# Changing a nanobody against a CpXC domain-containing protein

The target is a CpXC domain-containing protein from Actinomycetes, possibly a single domain of it. The site combines a helix, several strands bearing aromatic side chains, and loops rich in glycine and acidic residues.

Target sequence: MTEFGCARCSGEDALTALAFCTTRLNKTHRLVERSHFSISLRRCPECGQSFAAIFTEFVDTSGGEDAQYFDFVPLTTAEVSTLAAQGARIDLAELGALGSVRRRLSSSWPTGGEKEIAWRTDSLSVREGH

The binder is a 116-residue nanobody, whose binding loops are CDR1, CDR2 and CDR3.

Starting sequence: EVQLVESGGGLVQAGGSLGLSCSASGLRFRSHIMGWYRQAPGKQREFVARIRSPSNIKYADTVKGRFTISRDNAKNTVYLQMNSLKPEDTAVYYCSSENVFDLNYWGQGTLVTVSS

A model of the two together, with the target as the first chain:
Amino acid sequence: MTEFGCARCSGEDALTALAFCTTRLNKTHRLVERSHFSISLRRCPECGQSFAAIFTEFVDTSGGEDAQYFDFVPLTTAEVSTLAAQGARIDLAELGALGSVRRRLSSSWPTGGEKEIAWRTDSLSVREGH
Amino acid sequence: EVQLVESGGGLVQAGGSLGLSCSASGLRFRSHIMGWYRQAPGKQREFVARIRSPSNIKYADTVKGRFTISRDNAKNTVYLQMNSLKPEDTAVYYCSSENVFDLNYWGQGTLVTVSS
């Protein structure tokens, strides 16, 4: 299995990796930019690793605890090309499948739950927020 | 530009009350946990209170029962009502915010002095 990234963008400590990825990755493409949903492609300036950065928010009209999810899915060069070519018509099911078969950096904050920052290998379902 | 601006600090006698407010701009206010920290001279900044929603609030043990945090999402403002103030509550009080991106923002602080 080909490993992704370097010690900075992809190190074992998810909190440290998130702080780096949130502030230091160069945004190379803006595929979707909506109020509750965004997808961008970003690239590590240290090692060149690309990621899909996915933000989804679901408004909680009853309790005011909007669910928020922010994921960095590492991408191969071929996958970057495929997603960039799709642009705003990006296939969300395909993106979710990529995030489900590899380690991704996740910051999740469900309604009624605690914020969790972790490397995850479980299923990713990419859906538009509201 | 995100800005957090505290107001309401001042001098108050022990046993008194004081209300602080913090106005936020440049952010999606409802998507942030809002909070208050304080720093007394020569001490580290310490947690006071945080609020995600009216049903999701946390207080430091030292202020429970005396302080109340609330927020008004329509006004992009978070409040700290401080009752039964003690000289030990003397500090600079800082407004804070936190989001899913783990980006933390801080205000410049407002001084609260509680005299005997």

Numbering runs sequentially along each chain and follows no antibody scheme. All structures and binding changes here are computed predictions, not observations. Each design is built on and compared with the baseline, the best design so far. Initially that is the starting nanobody, which the model cannot place reliably on the target.

## Serine 55 to histidine, glutamate 98 to leucine

Q: Does changing serine 55 to histidine and glutamate 98 to leucine hurt binding?

A: Yes, it is predicted to. Neither the baseline nor this design has a dependable placement, so contacts cannot explain the effect of these CDR2 and CDR3 changes. Both are dropped.

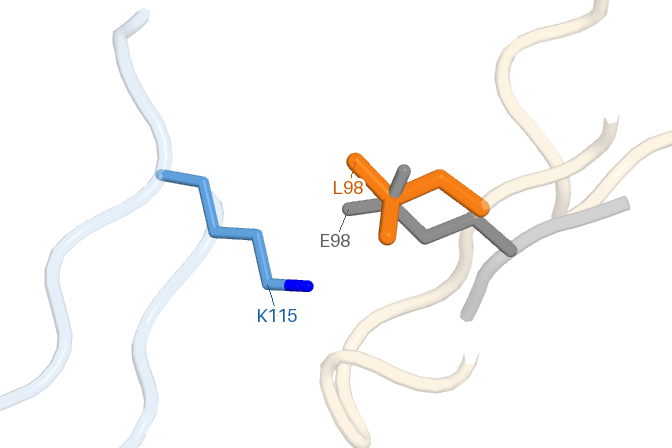
Glutamate 98 to leucine near the target's Lys115, with the old side chain gray, the new one orange and target residues blue. Only one of the repeated predictions is pictured each time, with dashes for its possible hydrogen bonds; the text goes by what most predictions agree on, which may be fewer bonds.

## Valine 100 to isoleucine, aspartate 102 to asparagine

Q: How does changing valine 100 to isoleucine and aspartate 102 to asparagine affect affinity?

A: The prediction is that it rises. The nanobody now has a credible placement. In CDR3, Ile100 nestles among the target's Phe55, Gln68, Tyr69, Phe70, Ser107 and Trp109, with a backbone hydrogen bond to Ser107. Asn102 rests against the target's Leu18 and Ile117. Extra hydrocarbon and one less charge may suit these largely nonpolar surroundings, though neither change can be credited alone. Both enter the baseline.

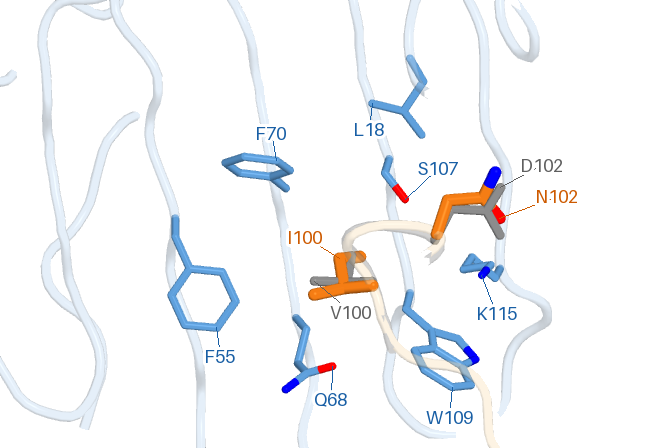
Valine 100 to isoleucine and aspartate 102 to asparagine, with the target's Leu18, Phe55, Phe70 and Trp109.

## Serine 31 to threonine, serine 53 to threonine

Q: At a best estimate, does changing serine 31 to threonine and serine 53 to threonine strengthen, weaken or preserve binding?

A: It weakens it, by this estimate. In the baseline, Ser31 in CDR1 hydrogen-bonds to the target's Glu57, and Ser53 in CDR2 to its Glu65. Threonine keeps the hydroxyl but adds a methyl group, which might crowd either spot. The placement becomes uncertain, and both serines stay.

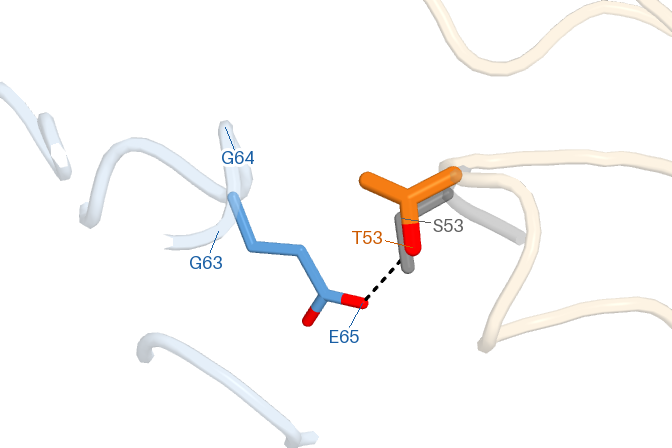
Serine 53 to threonine beside the target's Gly63, Gly64 and Glu65.

## Serine 31 to lysine, arginine 52 to leucine

Q: With serine 31 to lysine and arginine 52 to leucine, does the design retain, exceed or fall short of the baseline's binding?

A: It falls far short in the prediction. Arg52 in CDR2 forms a salt bridge with the target's Glu65, lies against Trp109, and hydrogen-bonds to the backbone of Asp66, Trp109, Pro110 and Gly113. Leucine's side chain can make none of those polar links. That is a plausible reason the model can no longer place the binder, although Lys31 also replaces a serine bonded to the target's Glu57. Neither change is kept.

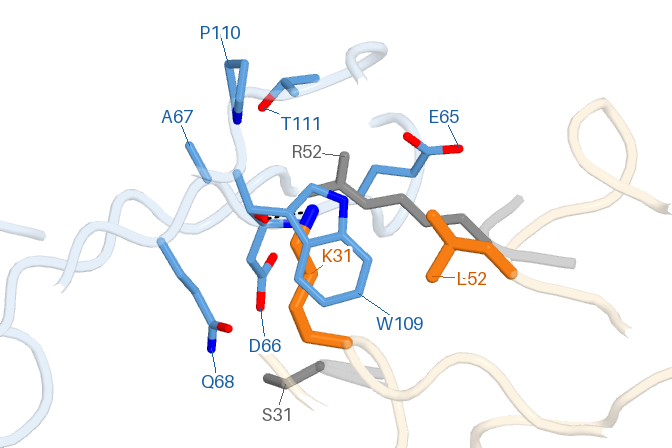
Arginine 52 to leucine and serine 31 to lysine, with the target's Glu65, Asp66, Trp109 and Pro110.

## Asparagine 102 to glycine

Q: What happens to binding when the nanobody carries asparagine 102 to glycine?

A: Predicted binding improves greatly. Asn102 leans on the target's Leu18 and Ile117, whereas glycine only grazes Leu15, Leu18 and Ala19. The binder's Leu103 gains contact with the target's Thr22, while its Ser31 loses the bond to Glu57. Removing the side chain may let CDR3 settle against the helix, or allow a backbone shape that glycine adopts more easily. This becomes the baseline.

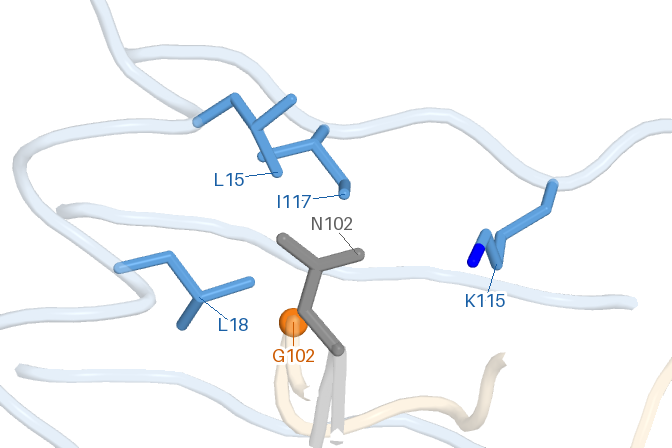
Asparagine 102 to glycine, with the target's Leu15, Leu18 and Ile117.

## Isoleucine 100 to arginine

Q: Does isoleucine 100 to arginine hurt binding?

A: Yes, severely, according to the model. Ile100 fits among the target's Phe55, Gln68, Ser107, Ser108 and Trp109. With arginine, no reliable placement emerges, perhaps because a long, charged side chain cannot fit this partly aromatic recess. Isoleucine stays.

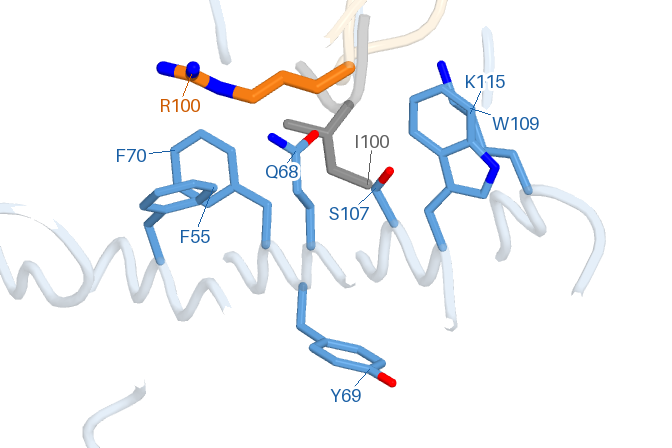
Isoleucine 100 to arginine among the target's Phe55, Gln68, Ser107 and Trp109.

## Arginine 30 to lysine, phenylalanine 101 to leucine

Q: How does changing arginine 30 to lysine and phenylalanine 101 to leucine affect affinity?

A: The computed affinity drops sharply. In CDR1, Lys30 preserves the salt bridge to the target's Asp66. In CDR3, Phe101 lies against the target's Phe55 and Phe70 and makes a backbone hydrogen bond to Thr22. Leu101 touches Thr22 and Phe70 but loses that bond and Phe55. The binder's Ile100 and Leu103 also lose contact with Phe55 and Thr22 respectively, though its Ser31 regains Glu57. The missing ring is a likely cause, but is not tested alone. Both changes are discarded.

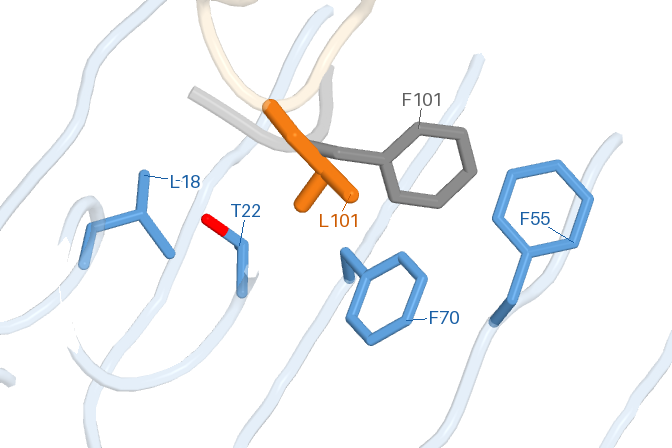
Phenylalanine 101 to leucine, with the target's Thr22, Phe55 and Phe70.

## Phenylalanine 101 to asparagine, leucine 103 to isoleucine

Q: Would phenylalanine 101 to asparagine with leucine 103 to isoleucine be estimated to strengthen, weaken or preserve binding?

A: The estimate is much weaker binding. Asn101 reaches the target's Thr22 and Phe70 but lacks the backbone bond, and both it and the binder's Ile100 are out of contact with Phe55. Ile103 only brushes the target's Thr22 and Thr23, where leucine sits firmly on Thr22. Together the changes seem to loosen CDR3's nonpolar fit, and the baseline stands.

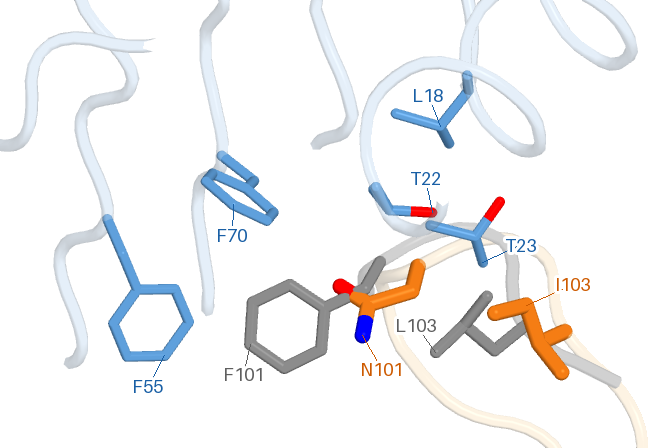
Phenylalanine 101 to asparagine and leucine 103 to isoleucine, with the target's Thr22, Thr23, Phe55 and Phe70.

## Isoleucine 33 to glutamate, glutamate 98 to serine

Q: With isoleucine 33 to glutamate and glutamate 98 to serine, is the baseline's binding retained, exceeded or diminished?

A: It is exceeded, the model predicts. Glu33 in CDR1 rests on the target's Trp109, as isoleucine does. Ser98 replaces a salt bridge to the target's Lys115 with a hydrogen bond. These contacts do not explain the gain or show which change supplies it. Both are carried forward.

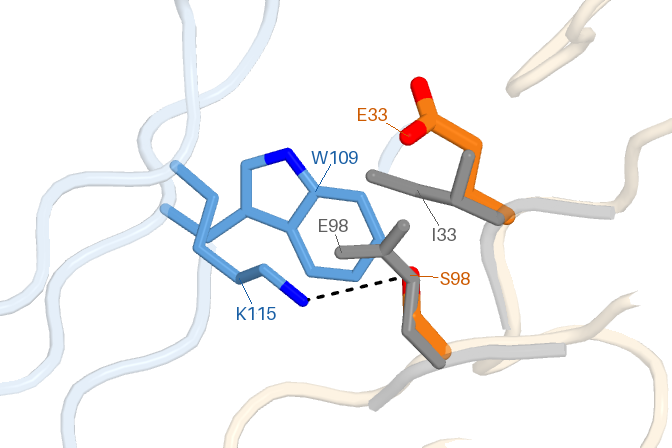
Glutamate 98 to serine and isoleucine 33 to glutamate, with the target's Trp109 and Lys115.

## Isoleucine 100 to tyrosine

Q: What happens to binding with isoleucine 100 to tyrosine?

A: Modelled binding deteriorates badly. Isoleucine sits against the target's Gln68, Ser107, Ser108 and Trp109, while tyrosine leaves the placement unresolved. Since arginine behaves similarly, the recess probably has little room for larger side chains with polar ends. Ile100 remains.

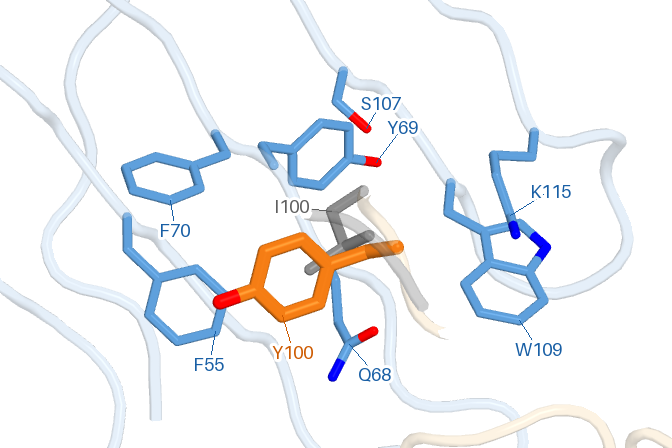
Isoleucine 100 to tyrosine among the target's Gln68, Phe70, Ser107 and Trp109.

## Arginine 28 to lysine, glycine 102 to phenylalanine

Q: Does changing arginine 28 to lysine and glycine 102 to phenylalanine hurt binding?

A: Yes, in the prediction. Arg28 in CDR1 pairs with the target's Glu57 and Asp66, but lysine keeps only Glu57. Phe102 spreads over the target's Leu15, Leu18 and Lys115 to Ile117. The binder's Glu33 gains a salt bridge to Lys115, while its Asn99 loses a backbone bond there, and its Ile100 trades Ser108 and Trp109 for Tyr69. The ring may displace CDR3, though the lysine could also be responsible. Neither is kept.

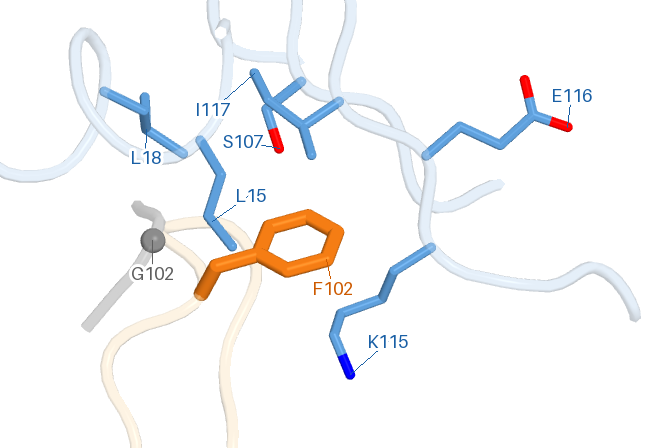
Glycine 102 to phenylalanine, with the target's Leu15, Leu18, Lys115 and Ile117.

## Serine 55 to arginine

Q: How does serine 55 to arginine change affinity?

A: Predicted affinity is about the same. Ser55 in CDR2 hardly reaches the target's Glu65, while arginine forms a salt bridge with its Asp60. A charge pair at the edge of an interface may gain little over contact with water. The baseline keeps serine.

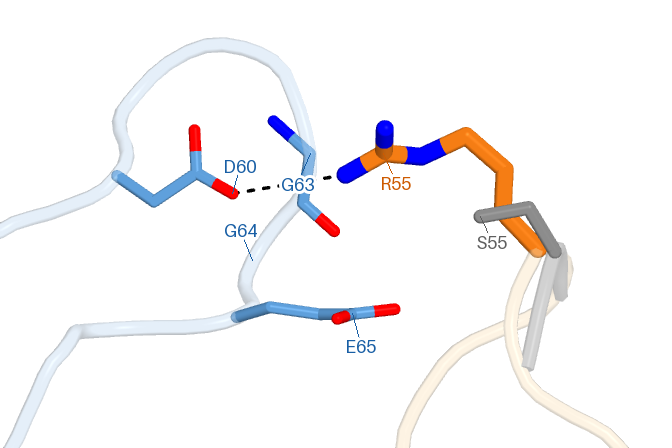
Serine 55 to arginine near the target's Asp60 and Glu65.

## Serine 53 to asparagine, lysine 58 to tyrosine

Q: By the model's estimate, does serine 53 to asparagine with lysine 58 to tyrosine strengthen, weaken or preserve binding?

A: It is estimated to weaken it greatly. Asn53 keeps the hydrogen bond to the target's Glu65 but not serine's close fit, and the binder's Asn56 loses hold of that glutamate. Tyr58, also in CDR2, touches the target's Glu114 without lysine's salt bridge. The loop may sit less well overall, but the two effects cannot be separated. Both changes are dropped.

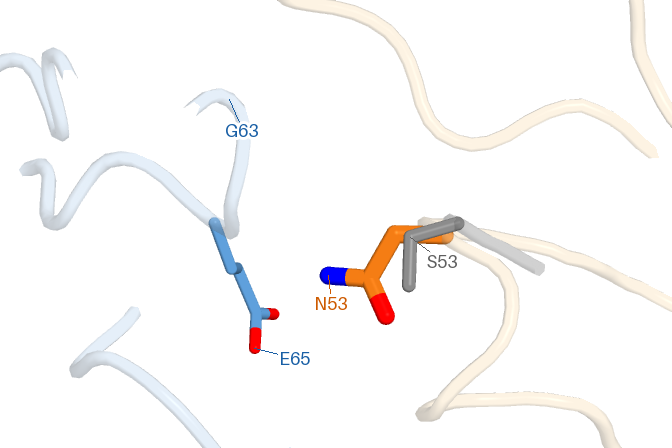
Serine 53 to asparagine beside the target's Gly63 and Glu65.

## Arginine 30 to lysine, phenylalanine 101 to valine

Q: With arginine 30 to lysine and phenylalanine 101 to valine, does the design match, exceed or fall short of the baseline's binding?

A: It is predicted to fall far short. Lys30 still pairs with the target's Asp66 but loses arginine's bond to the Asp60 backbone. Val101 touches the target's Leu18, Thr22 and Phe70, giving up Phe55 and the backbone bond to Thr22. The binder's Arg28, Arg52 and Lys58 lose links to Asp66, Gly113 and Glu114 respectively. Every replacement of Phe101 loses Phe55, suggesting the ring matters, though each comes with another change. The baseline stands.

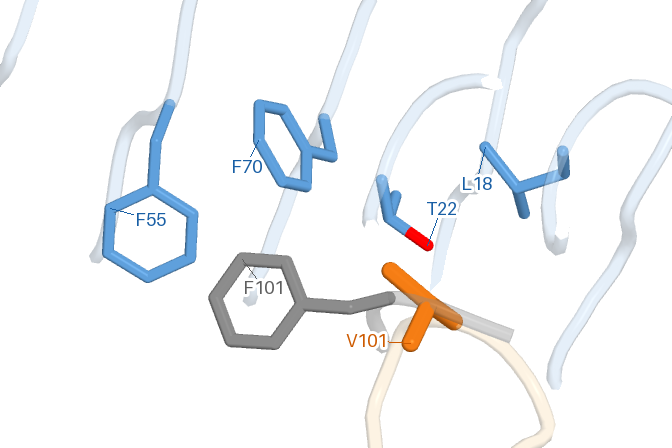
Phenylalanine 101 to valine, with the target's Leu18, Thr22, Phe55 and Phe70.

## Asparagine 56 to glycine

Q: What happens to binding when the nanobody carries asparagine 56 to glycine?

A: It stays roughly level in the prediction. Asn56 in CDR2 hydrogen-bonds to the target's Glu65, which glycine scarcely contacts. The binder's Arg30 also loses its bond to Asp60, and its Lys58 the bridge to Glu114. These links seem individually expendable, unless glycine's flexibility compensates. Asparagine is retained.

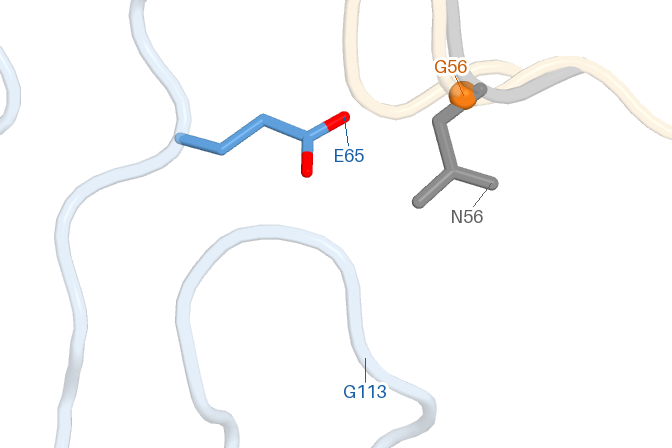
Asparagine 56 to glycine, with the target's Glu65 and Gly113.

## Arginine 30 to histidine, glutamate 33 to tyrosine

Q: Does changing arginine 30 to histidine and glutamate 33 to tyrosine hurt binding?

A: Yes, the predicted loss is large. Histidine, shorter and mostly uncharged, gives up arginine's links to the target's Asp60 and Asp66. Tyr33 stays on the target's Trp109 and adds a hydrogen bond to Glu114, but the binder's Arg28 and Lys58 lose their bridges to Asp66 and Glu114. Leaving Asp66 without its CDR1 partners may be costly, as may tyrosine's bulk. Neither change is adopted.

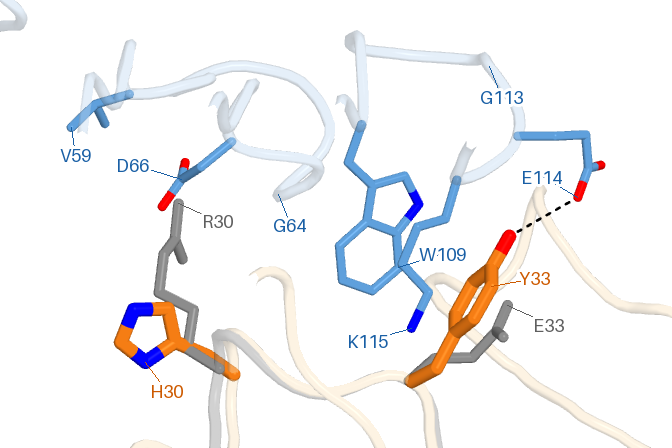
Arginine 30 to histidine and glutamate 33 to tyrosine, with the target's Asp66, Trp109 and Glu114.

## Leucine 103 to glutamate

Q: How does leucine 103 to glutamate change affinity?

A: It is expected to lower it. Both side chains lie against the target's Thr22, but glutamate brings a charge where leucine offers hydrocarbon, which probably suits this patch less. The binder's Lys58 also loses Glu114, though that loss is tolerated alongside Gly56. Leucine stays.

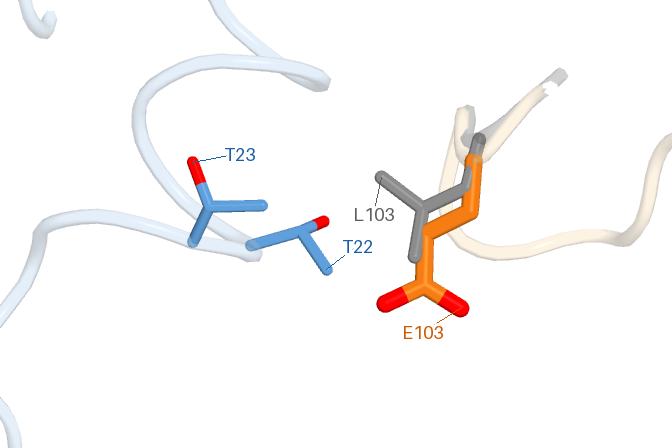
Leucine 103 to glutamate beside the target's Thr22 and Thr23.

## What this target wants from a binder

The best design combines isoleucine 33 to glutamate, glutamate 98 to serine, valine 100 to isoleucine and aspartate 102 to glycine, the last by way of asparagine. It has a confidently modelled interface and is predicted to bind far better than the start.

Final sequence: EVQLVESGGGLVQAGGSLGLSCSASGLRFRSHEMGWYRQAPGKQREFVARIRSPSNIKYADTVKGRFTISRDNAKNTVYLQMNSLKPEDTAVYYCSSSNIFGLNYWGQGTLVTVSS

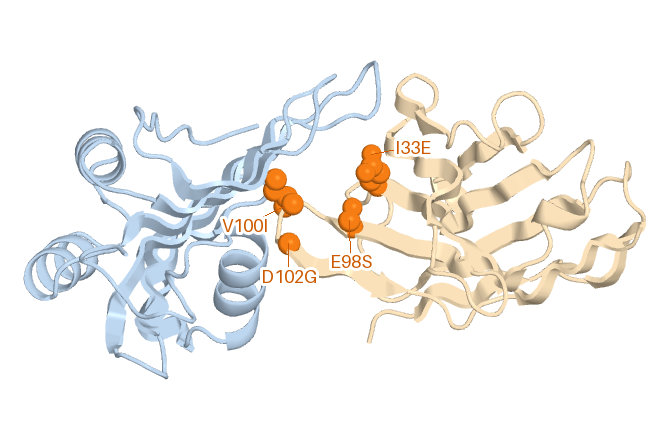
The whole final complex, with the target pale blue, the binder pale orange and side chains that differ from the start as orange spheres.

In CDR3, the predictions favor a close nonpolar fit: compact Ile100 beside the target's Trp109, aromatic Phe101 against Phe55 and Phe70, glycine at 102 next to the helix, and Leu103 on Thr22. The binder's Ser98 and Asn99 backbone hydrogen-bond to the target's Lys115, and Glu33, favored together with Ser98, rests on Trp109.

Facing the target's acidic residues, they favor long, positive side chains: Arg28 and Arg30 at Asp66, Arg52 at Glu65 and the surrounding backbone, and Arg50 and Lys58 at Glu114. Small Ser53 also fits against Glu65. This evidence is less direct, since Arg50 is never varied and the others change only in pairs.

The predictions argue against large side chains at binder position 100, asparagine in place of glycine at 102 and a negative charge at 103, and more tentatively against losing the ring at 101 or replacing the interface arginines. Positions 55 and 56 appear more tolerant, and an extra salt bridge or a bulkier contact does not by itself improve predicted binding.